A minibinder against the N-terminal strand of a RidA family protein

A glutamate stands out at this site, carrying a negative charge on the loop just beyond the target's first strand. The target was a RidA family protein from Bacteroidota, and the binder was a 66-residue miniprotein. All structures and binding outcomes described here were computed, and none was measured.

Target sequence: MKKIYPESMPTPKGYYSPAIVHNGTVYVSGQLAINEKGEPQIGSIEDEVRQCMKNIETILKASGSSLHHILKVNVFIADISNWPKFNQVFAEIMGEHKPARIVVPCNQLNYGCGIEIDCIAATAE

Starting binder: QREYALTVRFANKDALERLLRELRQHAKRYGSFYYQLTDNPDGTLTVRFVFYDSEFRDIAEDLARQ

Computed backbone of the complex, before any changes:
Amino acid sequence: MKKIYPESMPTPKGYYSPAIVHNGTVYVSGQLAINEKGEPQIGSIEDEVRQCMKNIETILKASGSSLHHILKVNVFIADISNWPKFNQVFAEIMGEHKPARIVVPCNQLNYGCGIEIDCIAATAE
Amino acid sequence: QREYALTVRFANKDALERLLRELRQHAKRYGSFYYQLTDNPDGTLTVRFVFYDSEFRDIAEDLARQ
């Protein structure tokens, strides 16, 4: 079991690892739209989705994985009316790769963020 | 892009954090890195650092020996 730490991302402040790799599977912690300087990118939901997925990609690359190796995505969205905007940006980022996915409406997320995303991926062969 | 790995064993998290503070300062000049941490059964930590600049890896190795 390995804990994965990309230096280009801020050090976690909570009791979690950015990712765990075990038996060829990557478990990525929930990502908020926090940039490389540790600042929330609160604005449009589209910008938040892009920042969350950029963070996930950074973690996956450090884990020997990629966006194309994502198996399952969990999405927590504070305002379900944003589902169509989320889905459009998510599809643009993922391209032809359609992972298993759930989208859960939730209450307030940290830092006033509108969306939080995690994933499970396979390591590349 | 070429990767240059360095594996170091640390007695505890504090020892790791001391090296990380040094490496983060050098990352401003030499570029980013990532690391993979394994907790050993004896309470020590095995850490594999991955750099994209061989000189950075060599600096990290020297710092780790201190």
């Amino acid at each position: 079991m390995k804990k994965i730490y990309p230096e280009s991302m801020p050090t976690p402040k909570g009791y979690y690892s950015p990712a765990i790799v075990h038996n060829g599977t990557v478990y990525v912690s929930g990502q908020l739209a926090i940039n490389e300087k540790g600042e929330p990118q609160i604005g449009s939901i589209e910008d938040e989705v892009r920042q969350c997925m950029k963070n996930i990609e950074t973690i996956l690359k450090a884990s020997g994985s990629s966006l194309h190796h994502i198996l399952k995505v969990n999405v927590f969205i504070a305002d379900i009316s944003n589902w169509p905007k989320f889905n459009q940006v998510f599809a643009e980022i993922m391209g032809e790769h359609k992972p298993a996915r759930i989208v859960v409406p939730c209450n307030q997320l940290n830092y006033g963020c509108g969306i939080e995303i995690d994933c499970i991926a396979a390591t590349a062969e | 892009q070429r990767e240059y790995a360095l594996t170091v064993r640390f007695a505890n998290k504090d020892a790791l954090e001391r090296l990380l503070r040094e490496l983060r300062q050098h990352a401003k000049r030499y570029g980013s890195f990532y690391y993979q941490l394994t907790d050993n059964p004896d309470g020590t930590l095995t850490v594999r650092f991955v750099f994209y600049d061989s000189e950075f890896r060599d600096i990290a190795e020297d710092l780790a020996r201190q």

In the starting model, the binder's second strand paired with the target's first: binder Tyr35 and Leu37 made backbone hydrogen bonds with target Tyr5 and Lys3, respectively. Binder Ser32 and Phe33, in the preceding loop, met the glutamate, target Glu7. Binder Tyr34 and Gln36 reached Ala62 on a target helix, and binder Asp39 formed a salt bridge with target Lys3.

Step 1. Y34L was predicted to be damaging. The tyrosine, on the binder's second strand, had packed against target Ala62, and with leucine the complex could not be placed reliably. A broad aromatic ring may cover this patch better than a shorter, branched side chain. The starting design was kept.

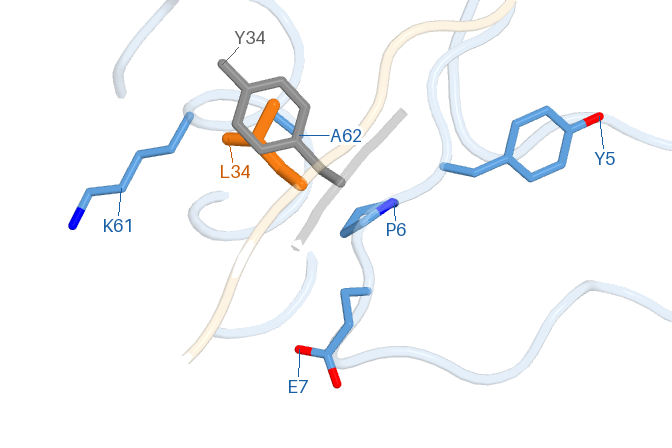
Y34L near target Pro6, Glu7 and Ala62, with the old side chain in gray, the new one in orange and target residues in blue. Only one of the repeated predictions is pictured each time, with dashes for its possible hydrogen bonds; the text goes by what most predictions agree on, which may be fewer bonds.

Step 2. T38I left predicted affinity essentially unchanged. Threonine, further along the same strand, had only grazed target Met1 and Lys2, whereas isoleucine rested against Lys2. The added contact was probably too peripheral to matter, and the mutation was not retained.

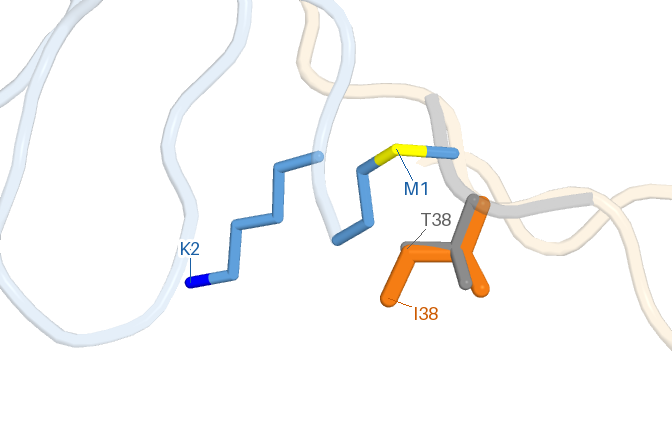
T38I beside target Met1 and Lys2.

Step 3. L37Q was favored by the calculation. Glutamine preserved this strand position's backbone hydrogen bond with target Lys3 but gave up leucine's packing against Lys3 and Tyr5. A polar side chain may suit an exposed spot beside a lysine, although the contacts themselves did not explain the gain. This became the best design so far.

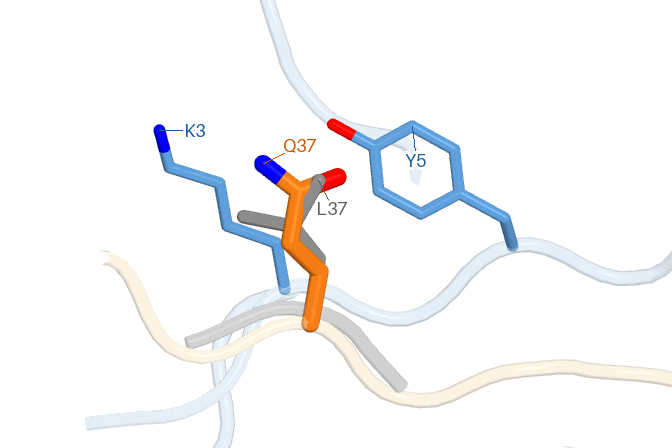
L37Q next to target Lys3 and Tyr5.

Step 4. A27K/Y34I/Q37S was predicted to destabilize the complex severely, and no dependable binding arrangement emerged. Previously, Ala27 in the binder's first helix had brushed target Glu7, Tyr34 had lain against Ala62, and Gln37 had paired with Lys3. Losing the ring at position 34 was a plausible cause given step 1, but the mutations could not be judged separately. All were discarded.

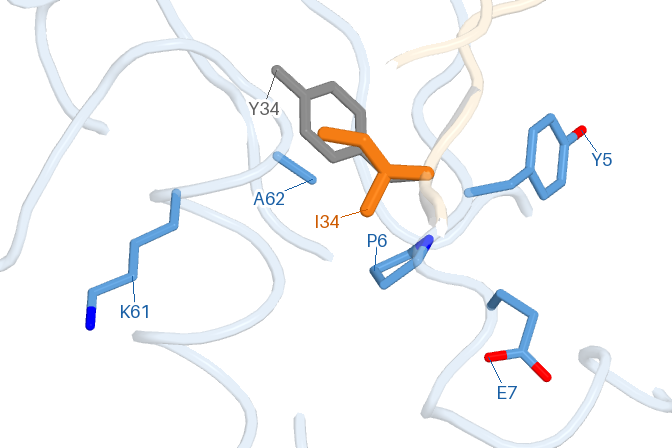
Y34I, with the variant laid onto the earlier design's pose, near target Pro6, Glu7 and Ala62.

Step 5. R65A was predicted to be harmless, though it brought no benefit. This position in the binder's second helix made no lasting contact with the target as either arginine or alanine, which fit the neutral result. Arg65 stayed.

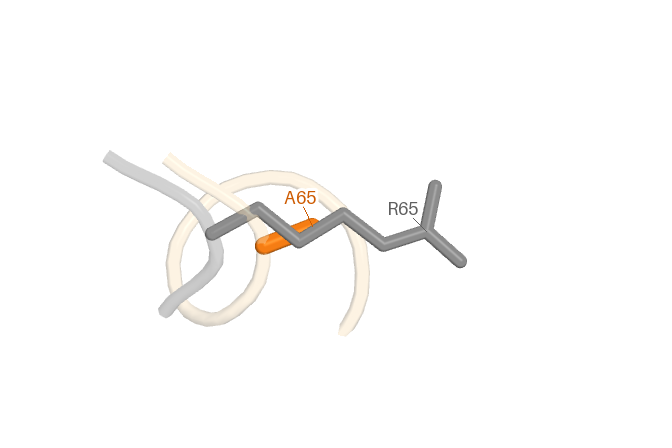
R65A, with no target residue close enough to be drawn.

Step 6. F33N increased predicted affinity. Phenylalanine in the binder's loop had packed on target Glu7 and shared a backbone hydrogen bond with it, while asparagine only skimmed Pro6 and Glu7. Binder Ser32 also lost its bond to the backbone of target Ser8. In exchange, binder Tyr34 settled against Pro6 and Glu7, and binder Tyr52 hydrogen-bonded to Glu7. The benefit thus seemed to come from rearranged neighbors more than from the asparagine itself. The mutation was carried forward.

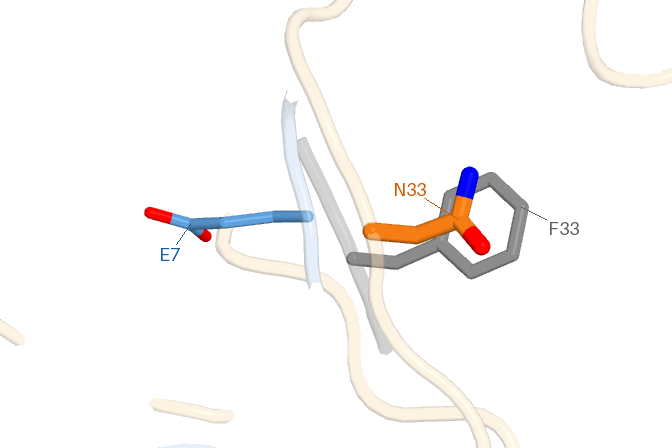
F33N beside target Glu7.

Step 7. Q37H was predicted to be very harmful. In the best design so far, binder Gln37 paired with the backbone of target Lys3 and by now also leaned on Tyr5. Histidine gave no trustworthy model of the complex. Its rigid ring may have fitted less easily between these residues than a flexible amide side chain, and glutamine was retained.

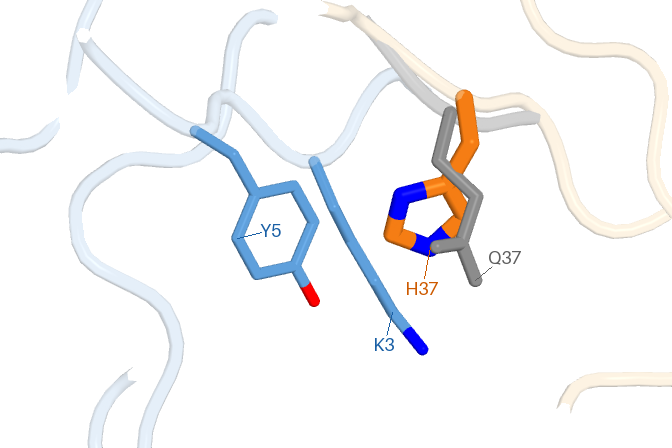
Q37H, with the variant laid onto the earlier design's pose, near target Lys3 and Tyr5.

Step 8. S32T/Y35R/E55R was predicted to be advantageous. On the binder's strand, Arg35 kept the tyrosine's backbone bond and packing with target Tyr5 and added a salt bridge to Glu7. In the loop, Thr32 traded serine's hydrogen bond to Glu7 for one to the backbone of target Ser8, against which it also packed. Position 55, in the second helix, had no stable target contact before or after.

Around these changes, binder Arg24 formed a salt bridge with Glu7, and binder Asn33 gained a backbone bond and packing there, while Tyr34 and Tyr52 let go of it. Flanking the carboxylate with arginines was a likely source of the gain, though this step did not isolate any one mutation. All three entered the best design so far.

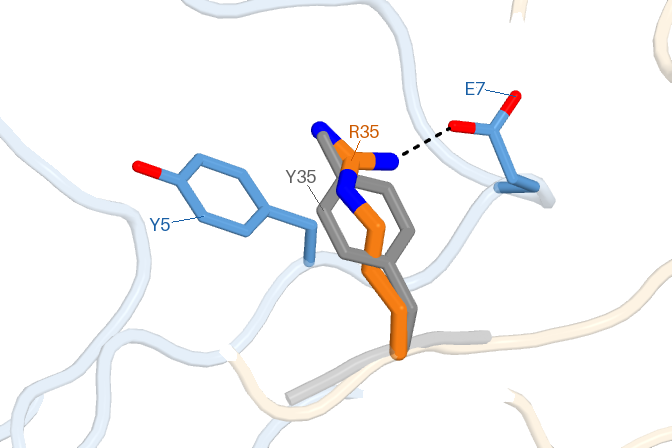
Y35R alongside target Tyr5 and Glu7.

Step 9. R24K sharply decreased predicted affinity. Arginine had reached from the binder's first helix to form a salt bridge with target Glu7, but lysine held no persistent contact. Binder Thr32 also lost its bond to the Ser8 backbone, and Asn33 its packing on Glu7. Positive charge alone appeared insufficient, perhaps because the bridge needed arginine's longer reach and broad guanidinium group. Arg24 was kept.

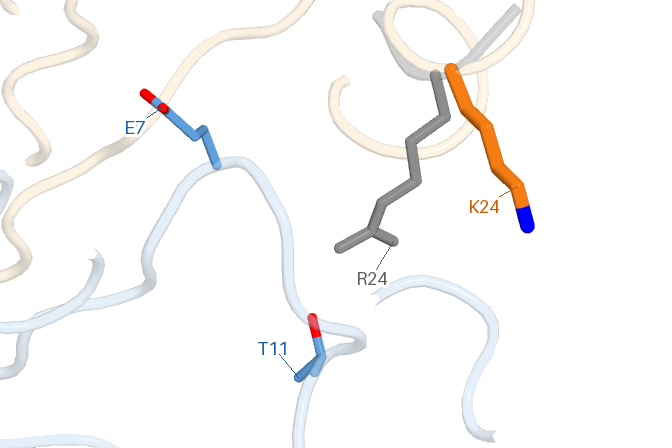
R24K near target Glu7 and Thr11.

Step 10. T32N was strongly disfavored by the calculation. Asparagine still packed against target Ser8 but lacked threonine's hydrogen bond to its backbone. Serine and threonine had each hydrogen-bonded to this target loop, suggesting that a short hydroxyl side chain fitted where the longer amide did not. Thr32 remained.

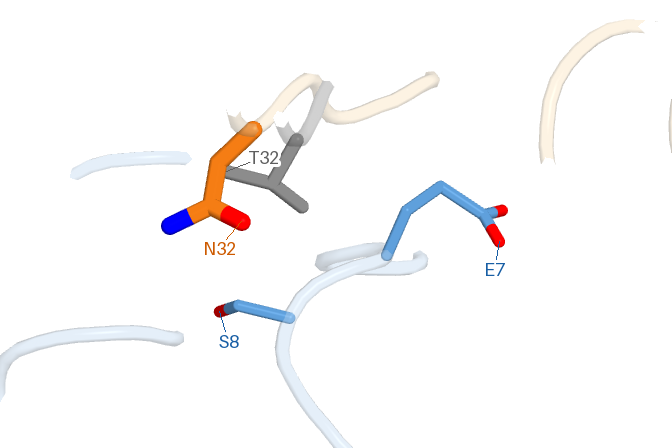
T32N beside target Glu7 and Ser8.

Step 11. Q37L, which restored the starting residue, was predicted to be highly damaging. Glutamine had paired with target Lys3 and packed on Tyr5, whereas the leucine variant found no convincing placement. The direction agreed with step 3, but leucine had supported an interface in the starting design, so the size of the penalty probably depended on the intervening mutations. Gln37 stayed.

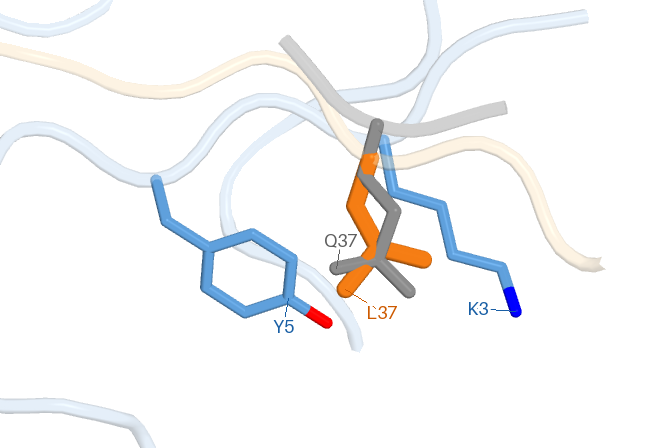
Q37L next to target Lys3 and Tyr5.

Step 12. R35E was predicted to destabilize the complex greatly. Binder Arg35 had paired with and packed on target Tyr5 while bridging to Glu7, and the glutamate variant had no well-defined binding mode. Reversing the charge would remove that bridge and set like charges side by side, a likely source of repulsion. The mutation was rejected.

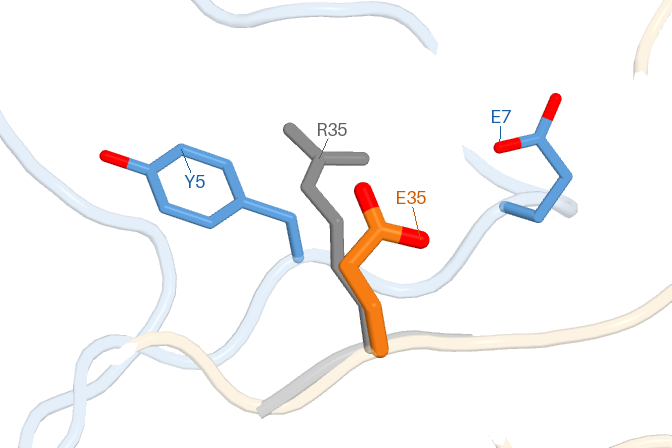
R35E alongside target Tyr5 and Glu7.

Step 13. R24K/Q36L/T38I caused a large fall in predicted affinity and left the binder's placement uncertain. Binder Arg24 had bridged to target Glu7, Gln36 had packed on Ile4 and hydrogen-bonded to the backbone of Ala62, and Thr38 had lightly touched Met1 and Lys2. A leucine side chain cannot make glutamine's hydrogen bond, but R24K alone had already been very costly, so the effect of Q36L remained unknown. None of these was adopted.

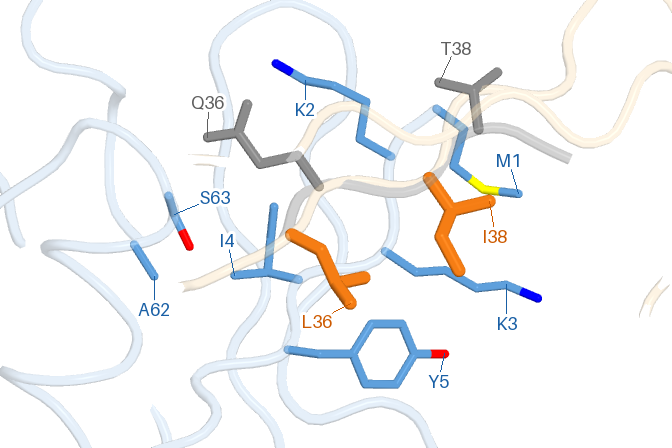
Q36L and T38I, with the variant laid onto the earlier design's pose, near target Met1, Lys2, Ile4 and Ala62.

Step 14. Y34K was heavily disfavored by the calculation. Binder Tyr34 had been lying against target Pro6 and Ala62, and with lysine no reliable complex was modelled. These small nonpolar residues offer little to a charged side chain. Since leucine had also done poorly, the tyrosine's flat ring probably mattered beyond simple hydrophobicity, and it was kept.

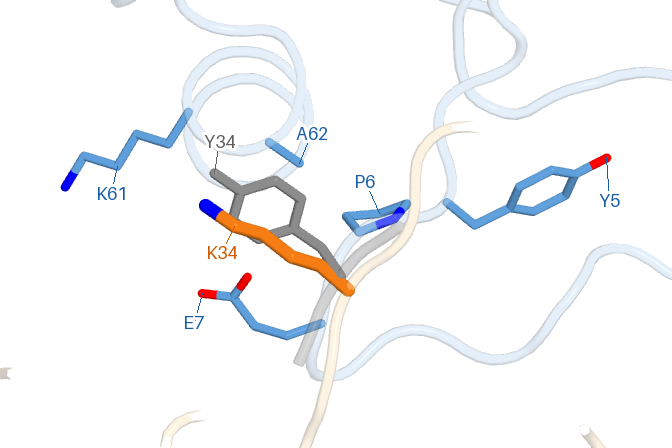
Y34K near target Pro6, Glu7 and Ala62.

Step 15. R35A was predicted to be severely harmful, and the model no longer settled on a credible interface. Alanine could in principle keep the backbone bond to target Tyr5, but it could neither cover that ring nor reach Glu7 as arginine had. Strand pairing here apparently needed support from the side chain. Arg35 was retained.

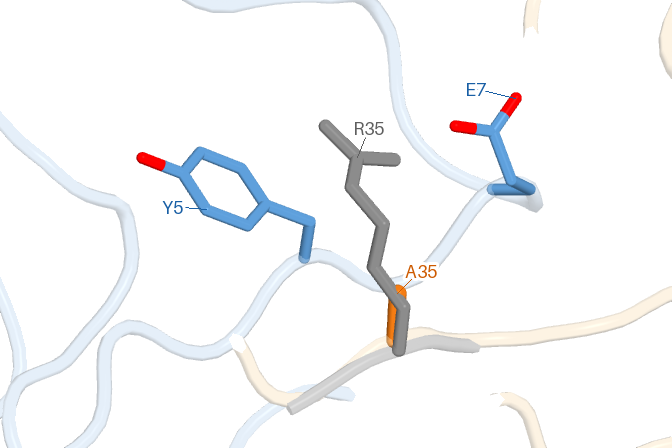
R35A, with the variant laid onto the earlier design's pose, near target Tyr5 and Glu7.

Step 16. R24L lowered predicted affinity, though less drastically than R24K. Leucine lost the salt bridge to target Glu7 and found no lasting contact of its own. Binder Thr32 lost its bond to the Ser8 backbone, and Asn33 its backbone bond and packing with Glu7. Meanwhile, binder Tyr34 and Tyr52 returned to Glu7, and Arg35 hydrogen-bonded to target Thr11, which may have softened the loss. As in step 9, Arg24 seemed to help hold the neighboring loop contacts together, and it stayed.

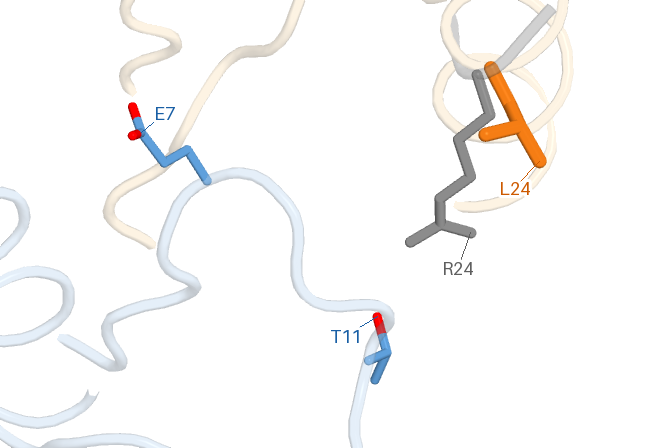
R24L near target Glu7 and Thr11.

Step 17. R35K was predicted to be very damaging despite conserving the charge. Arginine had both packed on target Tyr5 and bridged to Glu7, while lysine yielded no dependable bound structure. Tyrosine had also supported an interface at this position, so a large side chain with a flat end may have been what lysine, alanine and glutamate all lacked. The mutation was dropped.

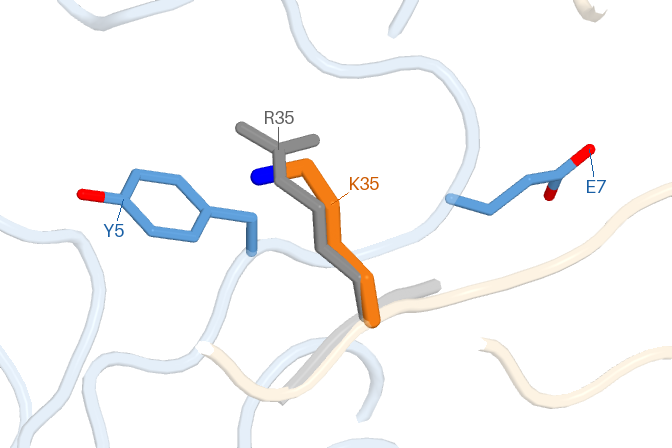
R35K alongside target Tyr5 and Glu7.

Step 18. N33F, a return to the starting residue, was predicted to be helpful. Like asparagine, phenylalanine made a backbone hydrogen bond with target Glu7 and packed against it, so the contacts gave no clear reason for the gain. The opposite mutation had been favored in step 6, which suggested that the preference shifted once step 8 had reorganized the surroundings of Glu7. Phe33 was carried forward.

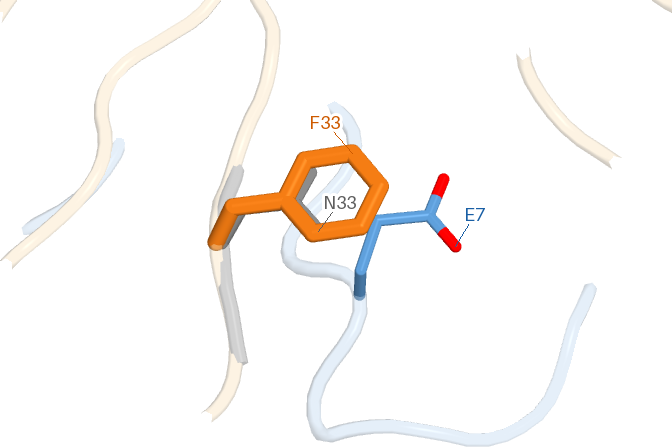
N33F beside target Glu7.

The best design overall came from step 18 and differed from the start by S32T/Y35R/L37Q/E55R. Its interface was modelled with confidence, and its predicted binding was far better than that of the starting design.

Final binder: QREYALTVRFANKDALERLLRELRQHAKRYGTFYRQQTDNPDGTLTVRFVFYDSRFRDIAEDLARQ

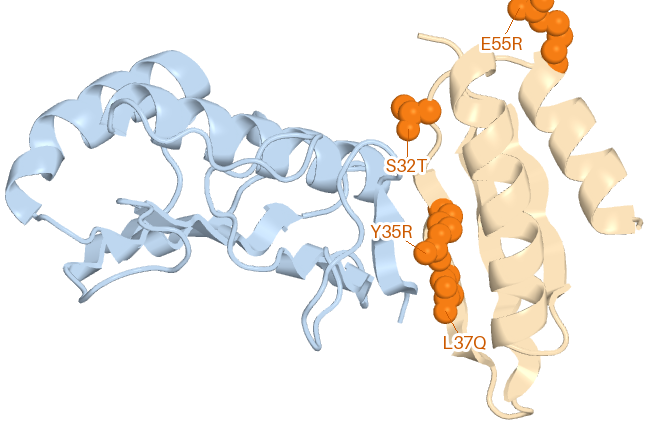
The whole final complex, with the target in pale blue, the binder in pale orange and the side chains that differ from the start as orange spheres.

For this target, the predictions favored a binder strand paired with the backbone of target Lys3 and Tyr5, together with a tight cluster around Glu7. Binder positions 24 and 35 called for arginine, both bridging to Glu7, with Arg35 also covering Tyr5. Position 34 preferred tyrosine against target Ala62, position 37 a flexible, polar glutamine, and position 32 a small hydroxyl residue, finally threonine, bonded to the Ser8 backbone. Phenylalanine was favored at position 33 once the arginine bridges were in place. Binder Gln36, against target Ile4 and Ala62, and Asp39, bridging to Lys3, completed the interface, though neither was changed on its own.

The calculations argued against lysine as a substitute for either arginine, leucine at 24, small or acidic residues at 35, leucine or lysine at 34, histidine or leucine at 37, and asparagine at 32. The changes tried singly at positions 38 and 65 made little predicted difference.